The target is a SnoaL-like domain-containing protein from Mycobacteriaceae.

Target sequence: MTGLWSGRYRAEDVVSGDFVGHWPTRDVHGPAELQAVIDDVRRTFRDLQFVIDVGPLHDGDLVAGRWIGTGATRDGPVRYTGNDIIRIANGAIVEYWNGAARA

Starting nanobody, numbered sequentially along the chain: QVQLVQSGGGLVQAGGSLRLSCAASVRIFNLLAMGWYRQAPGKQRELVADILLTGTIRYADSGKGRFTISRDNAKNTVYLQMNRLKPEDTAVYYCHADFIFSEEPEAWGQGTQVTVSS

Predicted complex (target, then binder):
């Protein structure tokens, strides 16, 4: 979700009120909780860049993609990959499955 | 590849109106935002207006109350109606689309000159 991680858009303007995001360790409910995750990511990582490695793939209301992310923390450069799935319904992102891993 | 094709623009006297159009070459299934930026000589490109995935509309203060953005989802097209134009609205106007996932950077239209004479 390159646009959201950039800080250009607020979660409430792109996800539904009943949004659910699935991270490996917890679920994230609604725009406010998602915005808090985005803010924490942007505070923790600098110079975030994302490129699509595979996709985007589209079937019905699902969009999926594999991305490569790079940036920097206080401890130096970092690299992540992710396999993400989103569901779009009624003009909003309603569900998200996060598959990010440190490379 | 998504291409954004702009139309409209030109020269108008202060107080006049123009309507800009921007059509996507194909349906965009992973769209986050679509709208308009502008760049005057010697200035940075700045947001004018966009429409976000949920239909939320954002206007920059400089055009608020004078500019209206609309979207035709069936045609993947956005329009910018600019009324009561001022010389300070003179700039190149760029259509812009941003995506949830993208194989390429965000998409930009070719740009169209809007010139407002006093």
């Amino acid at each position: 979700m390159t646009g959201l991680w950039s800080g250009r858009y607020r979660a409430e303007d792109v996800v539904s009120g009943d949004f659910v995001g699935h991270w490996p360790t917890r679920d994230v409910h609604g725009p406010a909780e998602l915005q808090a995750v985005i803010d924490d990511v942007r505070r923790t990582f600098r110079d975030l860049q994302f490129v699509i490695d595979v996709g985007p793939l589209h079937d019905g209301d699902l969009v999926a993609g594999r991305w490569i992310g790079t940036g920097a923390t206080r401890d130096g450069p970092v690299r992540y990959t992710g396999n993400d799935i989103i569901r779009i319904a009624n003009g909003a992102i309603v569900e998200y499955w996060n598959g990010a891993a440190r490379a | 590849q998504v291409q954004l094709v702009q139309s409209g623009g030109g020269l108008v006297q202060a107080g006049g109106s123009l309507r800009l159009s921007c059509a996507a070459s194909v349906r965009i299934f992973n769209l986050l935002a679509m709208g308009w930026y502008r760049q005057a000589p010697g200035k940075q490109r700045e947001l004018v207006a966009d429409i976000l995935l949920t239909g939320t509309i954002r206007y920059a203060d400089s055009g608020k109350g004078r500019f209206t953005i609309s979207r035709d989802n069936a045609k993947n097209t956005v329009y910018l109606q600019m009324n009561r134009l001022k010389p300070e609205d003179t700039a190149v106007y760029y259509c812009h689309a941003d995506f949830i996932f993208s194989e390429e950077p965000e998409a930009w239209g070719q740009g169209t000159q809007v010139t407002v004479s006093s």

The structures and binding effects here are all model predictions, so experiments might tell a different story.

## Variant 1: all three loops

We begin with Asn30→Asp/Ala33→Gly/Leu52→Ala/Glu103→Arg in the binder, and get a better predicted binder. Gly33 now only grazes target Tyr9, while Ala52 still rests against target Tyr9 and Asp13. Arg103 keeps the glutamate's contact with target Ile52 but lets go of Gly55 and Pro56.

Meanwhile, binder Asp50 and the backbone of binder Met34 engage target Tyr9. Perhaps smaller side chains let that tyrosine settle closer, though we can't credit any single swap. This becomes the current lead.

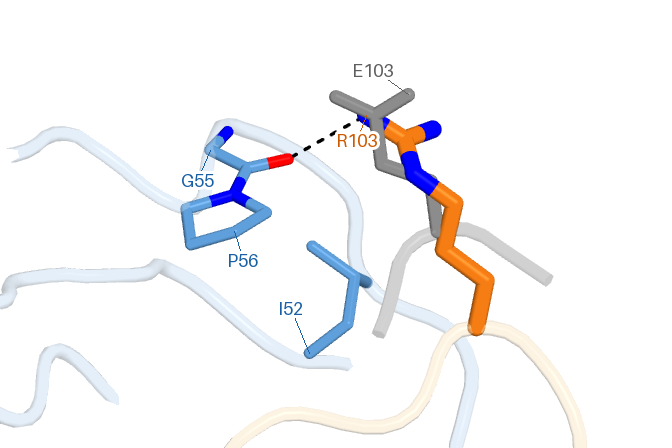
Glu103→Arg beside target Ile52, Gly55 and Pro56, with the old side chain in gray, the new one in orange and target residues in blue. In every panel, a dashed line is a polar contact in that particular model; a bond that most other predictions lack is treated as absent in the text.

## Variant 2: positions 53, 56 and 101

Leu53→Phe/Thr56→Ser/Phe101→Tyr is expected to be a much weaker binder than the current lead. Phe53 trades target Val14 for Ile88, and Ser56 adds a hydrogen bond to target Asp13. Tyr101 occupies the same largely nonpolar target pocket as phenylalanine, around Pro56, Val63 and Ile86, but its neighbor Ile100 loses its backbone hydrogen bonds to target Thr2 and Gly3. Accommodating the extra hydroxyl may push the loop out of place.

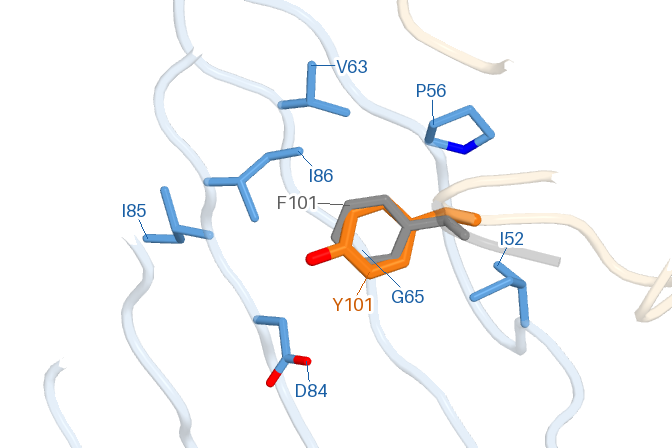
Phe101→Tyr among target Ile52, Pro56, Val63, Asp84 and Ile86.

## Variant 3: two small side chains

With Gly33→Ser/Ser102→Thr, we get a far poorer predicted binder. In the current lead, Gly33 brushes target Tyr9 and the backbone of Ser102 hydrogen-bonds to target Thr2. The variant can't be placed reliably on the target, so we have no new contacts to read. Both swaps add bulk, which makes crowding one possibility.

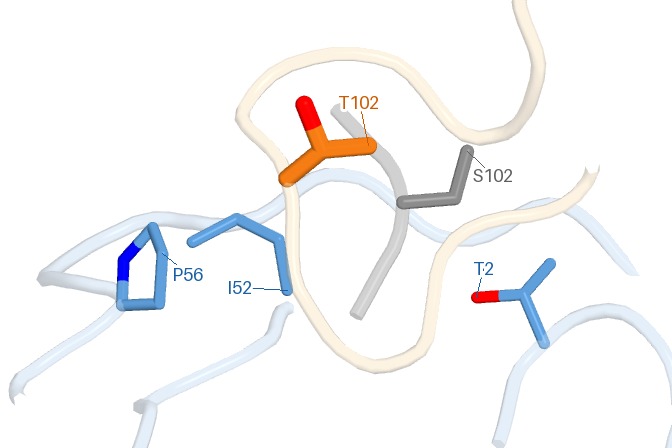
Ser102→Thr near target Thr2, Ile52 and Pro56.

## Variant 4: a proline and three other swaps

Next comes Asp30→Gln/Asp50→Pro/Ala52→Asn/Phe99→Met, expected to be a much weaker binder. Binder Asp50 and Ala52 both lie against target Tyr9 in the current lead, while the other two positions hardly reach the target. No dependable arrangement emerges after the swaps. Proline removes a backbone hydrogen-bond donor and could distort the strand facing that tyrosine, but that is an inference.

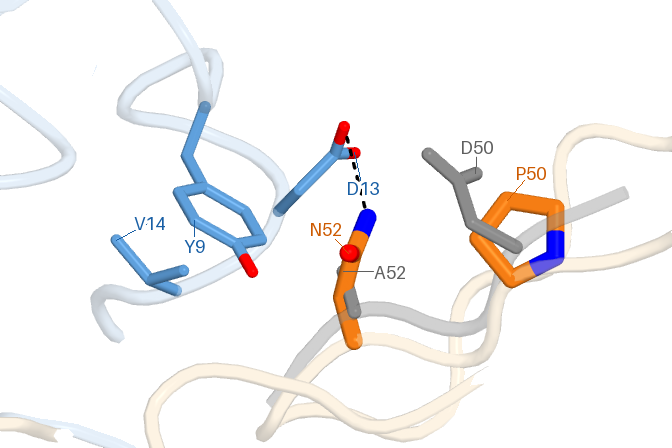
Ala52→Asn/Asp50→Pro beside target Tyr9, Asp13 and Val14.

## Variant 5: changing charges

Arg27→Glu/Thr56→Asn/Asp98→Tyr/Phe99→Leu is a poorer predicted binder. Binder Asp98 forms a salt bridge with target Arg8; tyrosine still touches that arginine and hydrogen-bonds to target Ser6, but has no charge to offer. Glu27 also loses the hydrogen bond that Arg27 makes to target His58. These losses plausibly outweigh the gains, including a hydrogen bond from Asn56 to target Asp13.

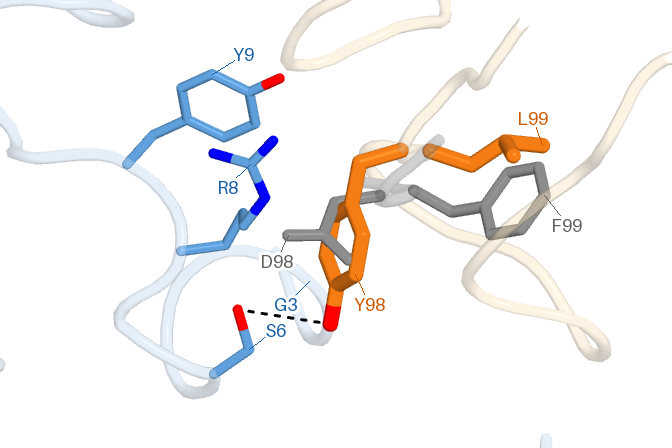
Asp98→Tyr/Phe99→Leu with target Gly3, Ser6, Arg8 and Tyr9.

## Variant 6: redistributing nonpolar bulk

Now take Arg27→Leu/Phe29→Trp/Leu32→Ala/Leu53→Phe: a far poorer predicted binder. Its placement is too uncertain to interpret, so consider what it replaces. Binder Leu32 nestles among target Gly3, Leu4, Tyr9 and Val14, and binder Leu53 covers target Val14 and Gly91 through Ile93. Shrinking one leucine and enlarging the other may spoil their joint fit.

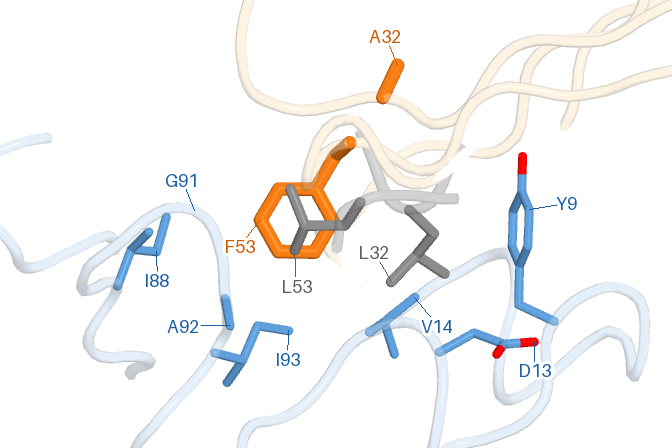
Leu53→Phe/Leu32→Ala near target Tyr9, Val14, Ile88 and Ile93.

## Variant 7: positions 29 and 52

The pair Phe29→Asp/Ala52→Leu is expected to make a much weaker binder. Asp29 gives up the phenylalanine's contact with target Gly91. Leu52 touches target Tyr9 and Asp13 just as alanine does, yet binder Leu32 shifts from target Gly3 and Leu4 to Met1, and binder Met34 loses its bond to target Tyr9. Restoring the larger leucine may change how the nanobody sits, although this variant doesn't separate the swaps.

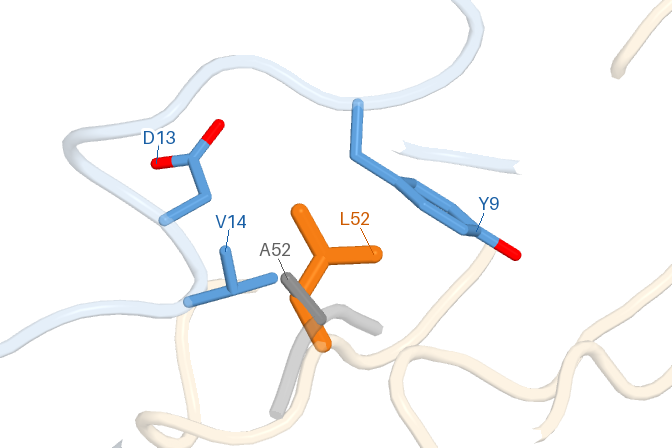
Ala52→Leu against target Tyr9, Asp13 and Val14.

## Variant 8: replacing two aspartates

Asp30→Asn/Asp98→Leu/Phe99→Tyr/Ser102→Val gives us a far poorer predicted binder. Leu98 stays beside target Arg8 but cannot form the salt bridge, and binder Arg58 and His96 lose their hydrogen bonds to that residue too. Val102 lacks the serine's backbone bond to target Thr2. Asn30 gains a hydrogen bond to target His58, apparently too little to compensate.

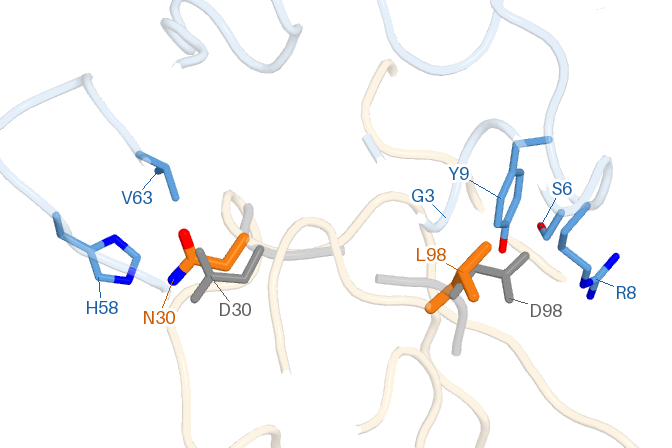
Asp98→Leu/Asp30→Asn with target Gly3, Arg8, Tyr9 and His58.

## Variant 9: relocating aromatic rings

Phe29→Asp/Phe99→Val/Ser102→Tyr is expected to be a stronger binder. Where Phe99 only skims target Gly3, Val99 makes a backbone hydrogen bond with target Met1. Tyr102 exchanges the serine's bond to target Thr2 for contact with Pro56, and aromatic rings often sit well against proline. Asp29 meets target Ile88 instead of Gly91.

Notice that Asp29 and the bond to target Met1 also appear in variant 7, so neither guarantees improvement. We carry all three swaps forward as the current lead.

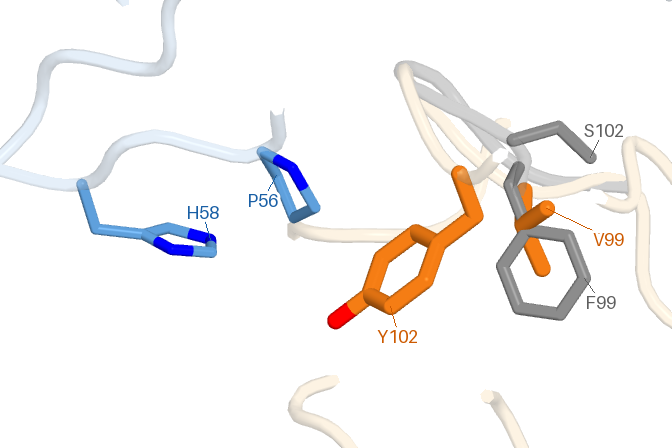
Ser102→Tyr/Phe99→Val near target Pro56 and His58, with the earlier binder laid onto the variant's pose.

## Variant 10: positions 96 and 101

His96→Tyr/Phe101→Leu yields a poorer predicted binder. Tyr96 lies against target Arg8, as histidine does. The clearer change is at binder position 101: phenylalanine reaches target Met1, Pro56, Val63, Ala64, Gly65, Asp84 and Ile86, whereas leucine retains only Pro56 and Val63. Being hydrophobic is probably not enough if the pocket is left underfilled.

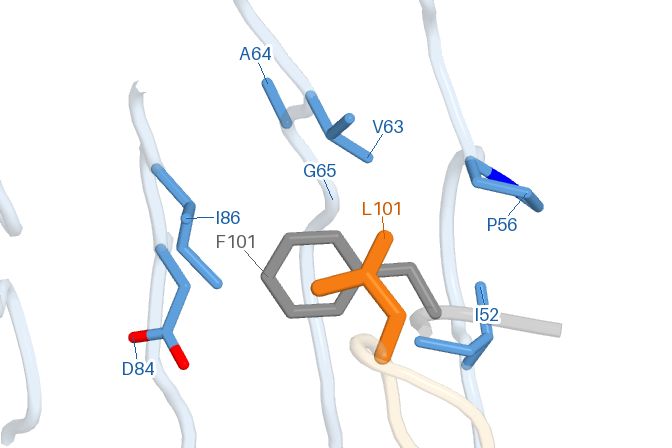
Phe101→Leu among target Pro56, Val63, Ala64, Gly65, Asp84 and Ile86.

## Variant 11: two leucines and a glycine

After Leu32→Ile/Gly33→Ser/Leu53→Arg, we expect a much weaker binder. Isoleucine branches closer to the backbone than leucine, and Ile32 keeps target Tyr9 and Val14 while losing Met1, Gly3 and Leu4. Arg53 hydrogen-bonds to the backbone of target Gly91 but abandons Val14 and Ile93, and Ser33 finds no lasting partner. The likely cost is poorer coverage of this nonpolar surface.

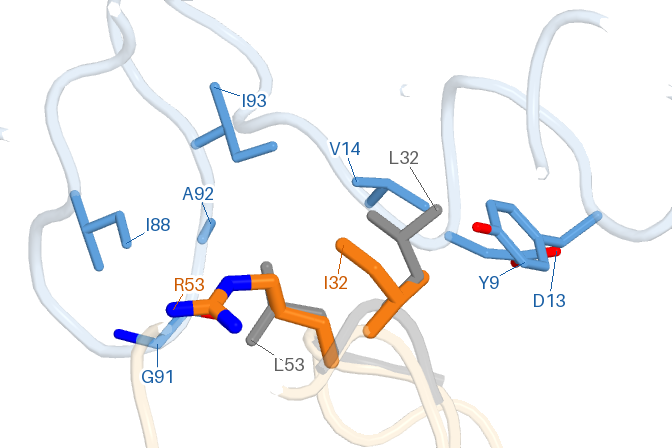
Leu53→Arg/Leu32→Ile beside target Tyr9, Val14, Gly91 and Ile93.

## Variant 12: two lysines and a tryptophan

Ala52→Lys/Thr56→Lys/Phe101→Trp is a far poorer predicted binder. Trp101 keeps most of the pocket contacts, exchanging target Met1 for Ile52. Lys52 retains alanine's partners, while Lys56 loosens the contact with target Asp13. These modest changes don't readily explain so large a drop; crowding by the bigger side chains is one guess.

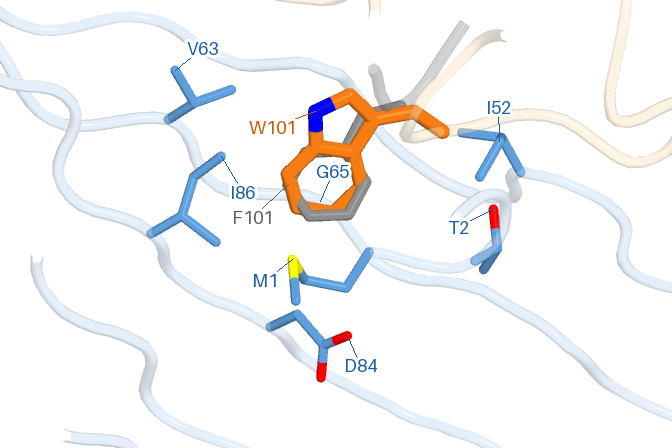
Phe101→Trp among target Met1, Ile52, Val63, Asp84 and Ile86.

## Variant 13: CDR2 and CDR3 together

From Leu53→His/Thr56→Arg/Asp98→Phe/Pro105→Ser, the prediction is a much weaker binder. There is no trustworthy model of this complex, so we reason from the current lead. Phe98 cannot reproduce the aspartate's salt bridge to target Arg8, and His53 puts a polar ring where leucine covers target Val14 and Ile93. Either could contribute.

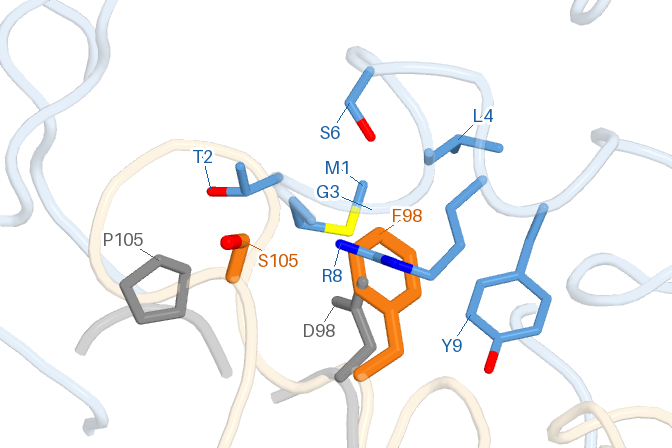
Asp98→Phe/Pro105→Ser near target Thr2, Gly3, Arg8 and Tyr9, with the variant laid onto the earlier design's pose.

## Variant 14: positions 29, 52, 56 and 99

Asp29→Ser/Ala52→Pro/Thr56→Ser/Val99→Phe comes out as a poorer predicted binder. Ser29 eases away from target Ile88, Pro52 keeps alanine's partners, and Ser56 hydrogen-bonds to target Asp13 where threonine leans on it. Phe99 preserves the backbone bond to target Met1, so that bond doesn't require valine. The contacts leave this result largely unexplained.

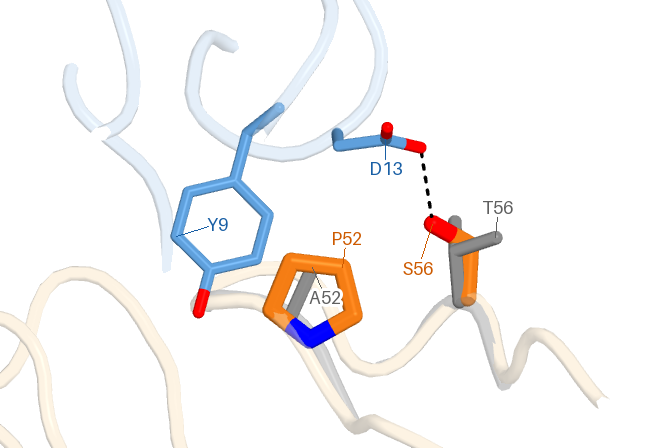
Ala52→Pro/Thr56→Ser beside target Tyr9 and Asp13.

## Variant 15: positions 31 and 54

With Leu31→Phe/Thr54→Lys, we have a better predicted binder. Neither residue at binder position 31 makes a lasting contact with the target. Lys54 keeps threonine's backbone-to-backbone bond with target Asp13, and now hydrogen-bonds to the backbones of target Glu12 and Val15. Binder Thr56 also gains a bond to target Asp13.

A long, positively charged side chain suits exposed carbonyl oxygens at the end of a helix. That makes lysine the likelier contributor, although it isn't tested alone. Both swaps join the current lead.

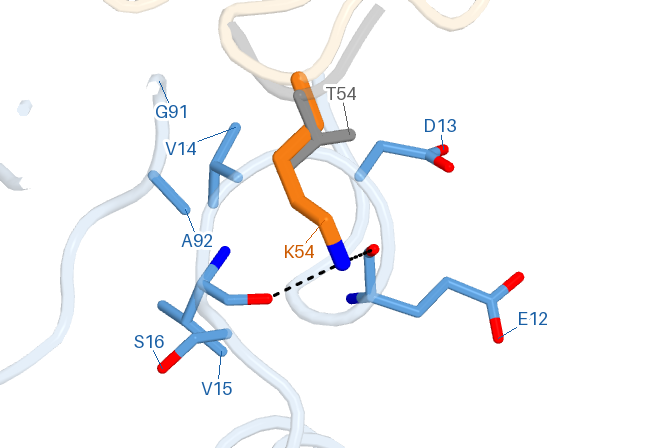
Thr54→Lys with target Glu12, Asp13, Val14, Val15 and Ala92.

## Variant 16: two conservative swaps

Asp98→Glu/Ile100→Leu is expected to be a weaker binder. Glu98 keeps the salt bridge to target Arg8, but hydrogen-bonds to Ser6 instead of the Gly3 backbone. Leu100 touches target Ile86 instead of Met1, and binder Leu32 loses target Tyr9. Since charge is unchanged, side-chain length or branching seems to matter here.

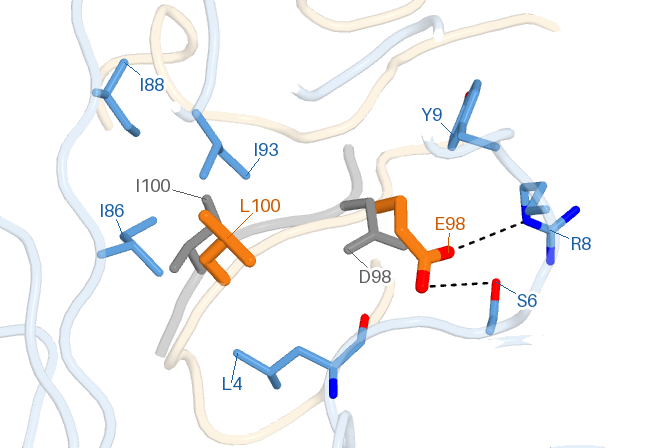
Asp98→Glu/Ile100→Leu near target Ser6, Arg8, Tyr9 and Ile86.

## Variant 17: exchanging polar and nonpolar

Asp30→Leu/Phe101→Asn makes a poorer predicted binder. Leu30 cannot form the aspartate's hydrogen bond to target His58. Asn101 finds a hydrogen bond to the backbone of target Ala64 but surrenders the ring's broad contact with the pocket. A small polar group probably cannot replace that buried nonpolar surface.

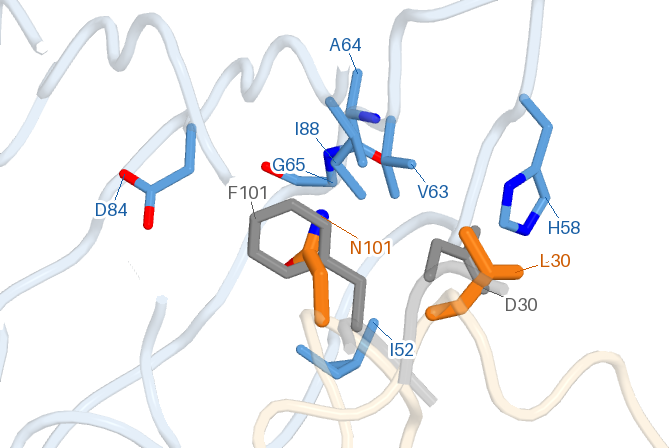
Phe101→Asn/Asp30→Leu with target His58, Val63, Ala64 and Asp84.

## What this target wants

The overall best is variant 15, which also carries the swaps from variants 1 and 9. It is expected to be a much stronger binder than the starting nanobody, and its interface is predicted with confidence.

Final sequence: QVQLVQSGGGLVQAGGSLRLSCAASVRIDDFLGMGWYRQAPGKQRELVADIALKGTIRYADSGKGRFTISRDNAKNTVYLQMNRLKPEDTAVYYCHADVIFYREPEAWGQGTQVTVSS

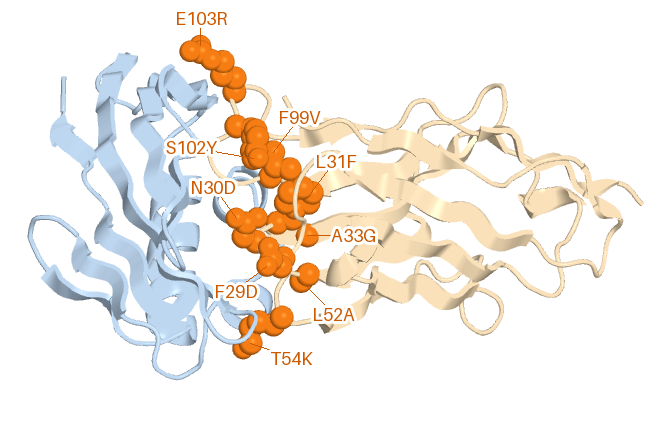
The whole final complex, with the target in pale blue, the binder in pale orange and side chains that differ from the start as orange spheres.

The predictions favor phenylalanine at binder position 101, filling the target pocket around Pro56, Val63 and Ile86, and leucines at 32 and 53, covering the surface around target Val14. They favor a short acidic residue, Asp98, which joins binder Glu106 in pairing with target Arg8. Beside target Tyr9, they favor the binder's small Gly33 and Ala52.

Around that core, the favored design has Lys54 reaching the target backbone at Glu12 and Val15, Asp30 bonding to target His58, Tyr102 against target Pro56, and the backbone of Val99 paired with target Met1.

As for what to avoid, predicted binding falls in variants that resize binder Phe101 or make it polar, neutralize or lengthen Asp98, replace Leu32 or Leu53, or enlarge positions 33 and 52. Every one of those swaps arrives with others, so treat these as patterns across the predictions, with each position's own contribution still untested.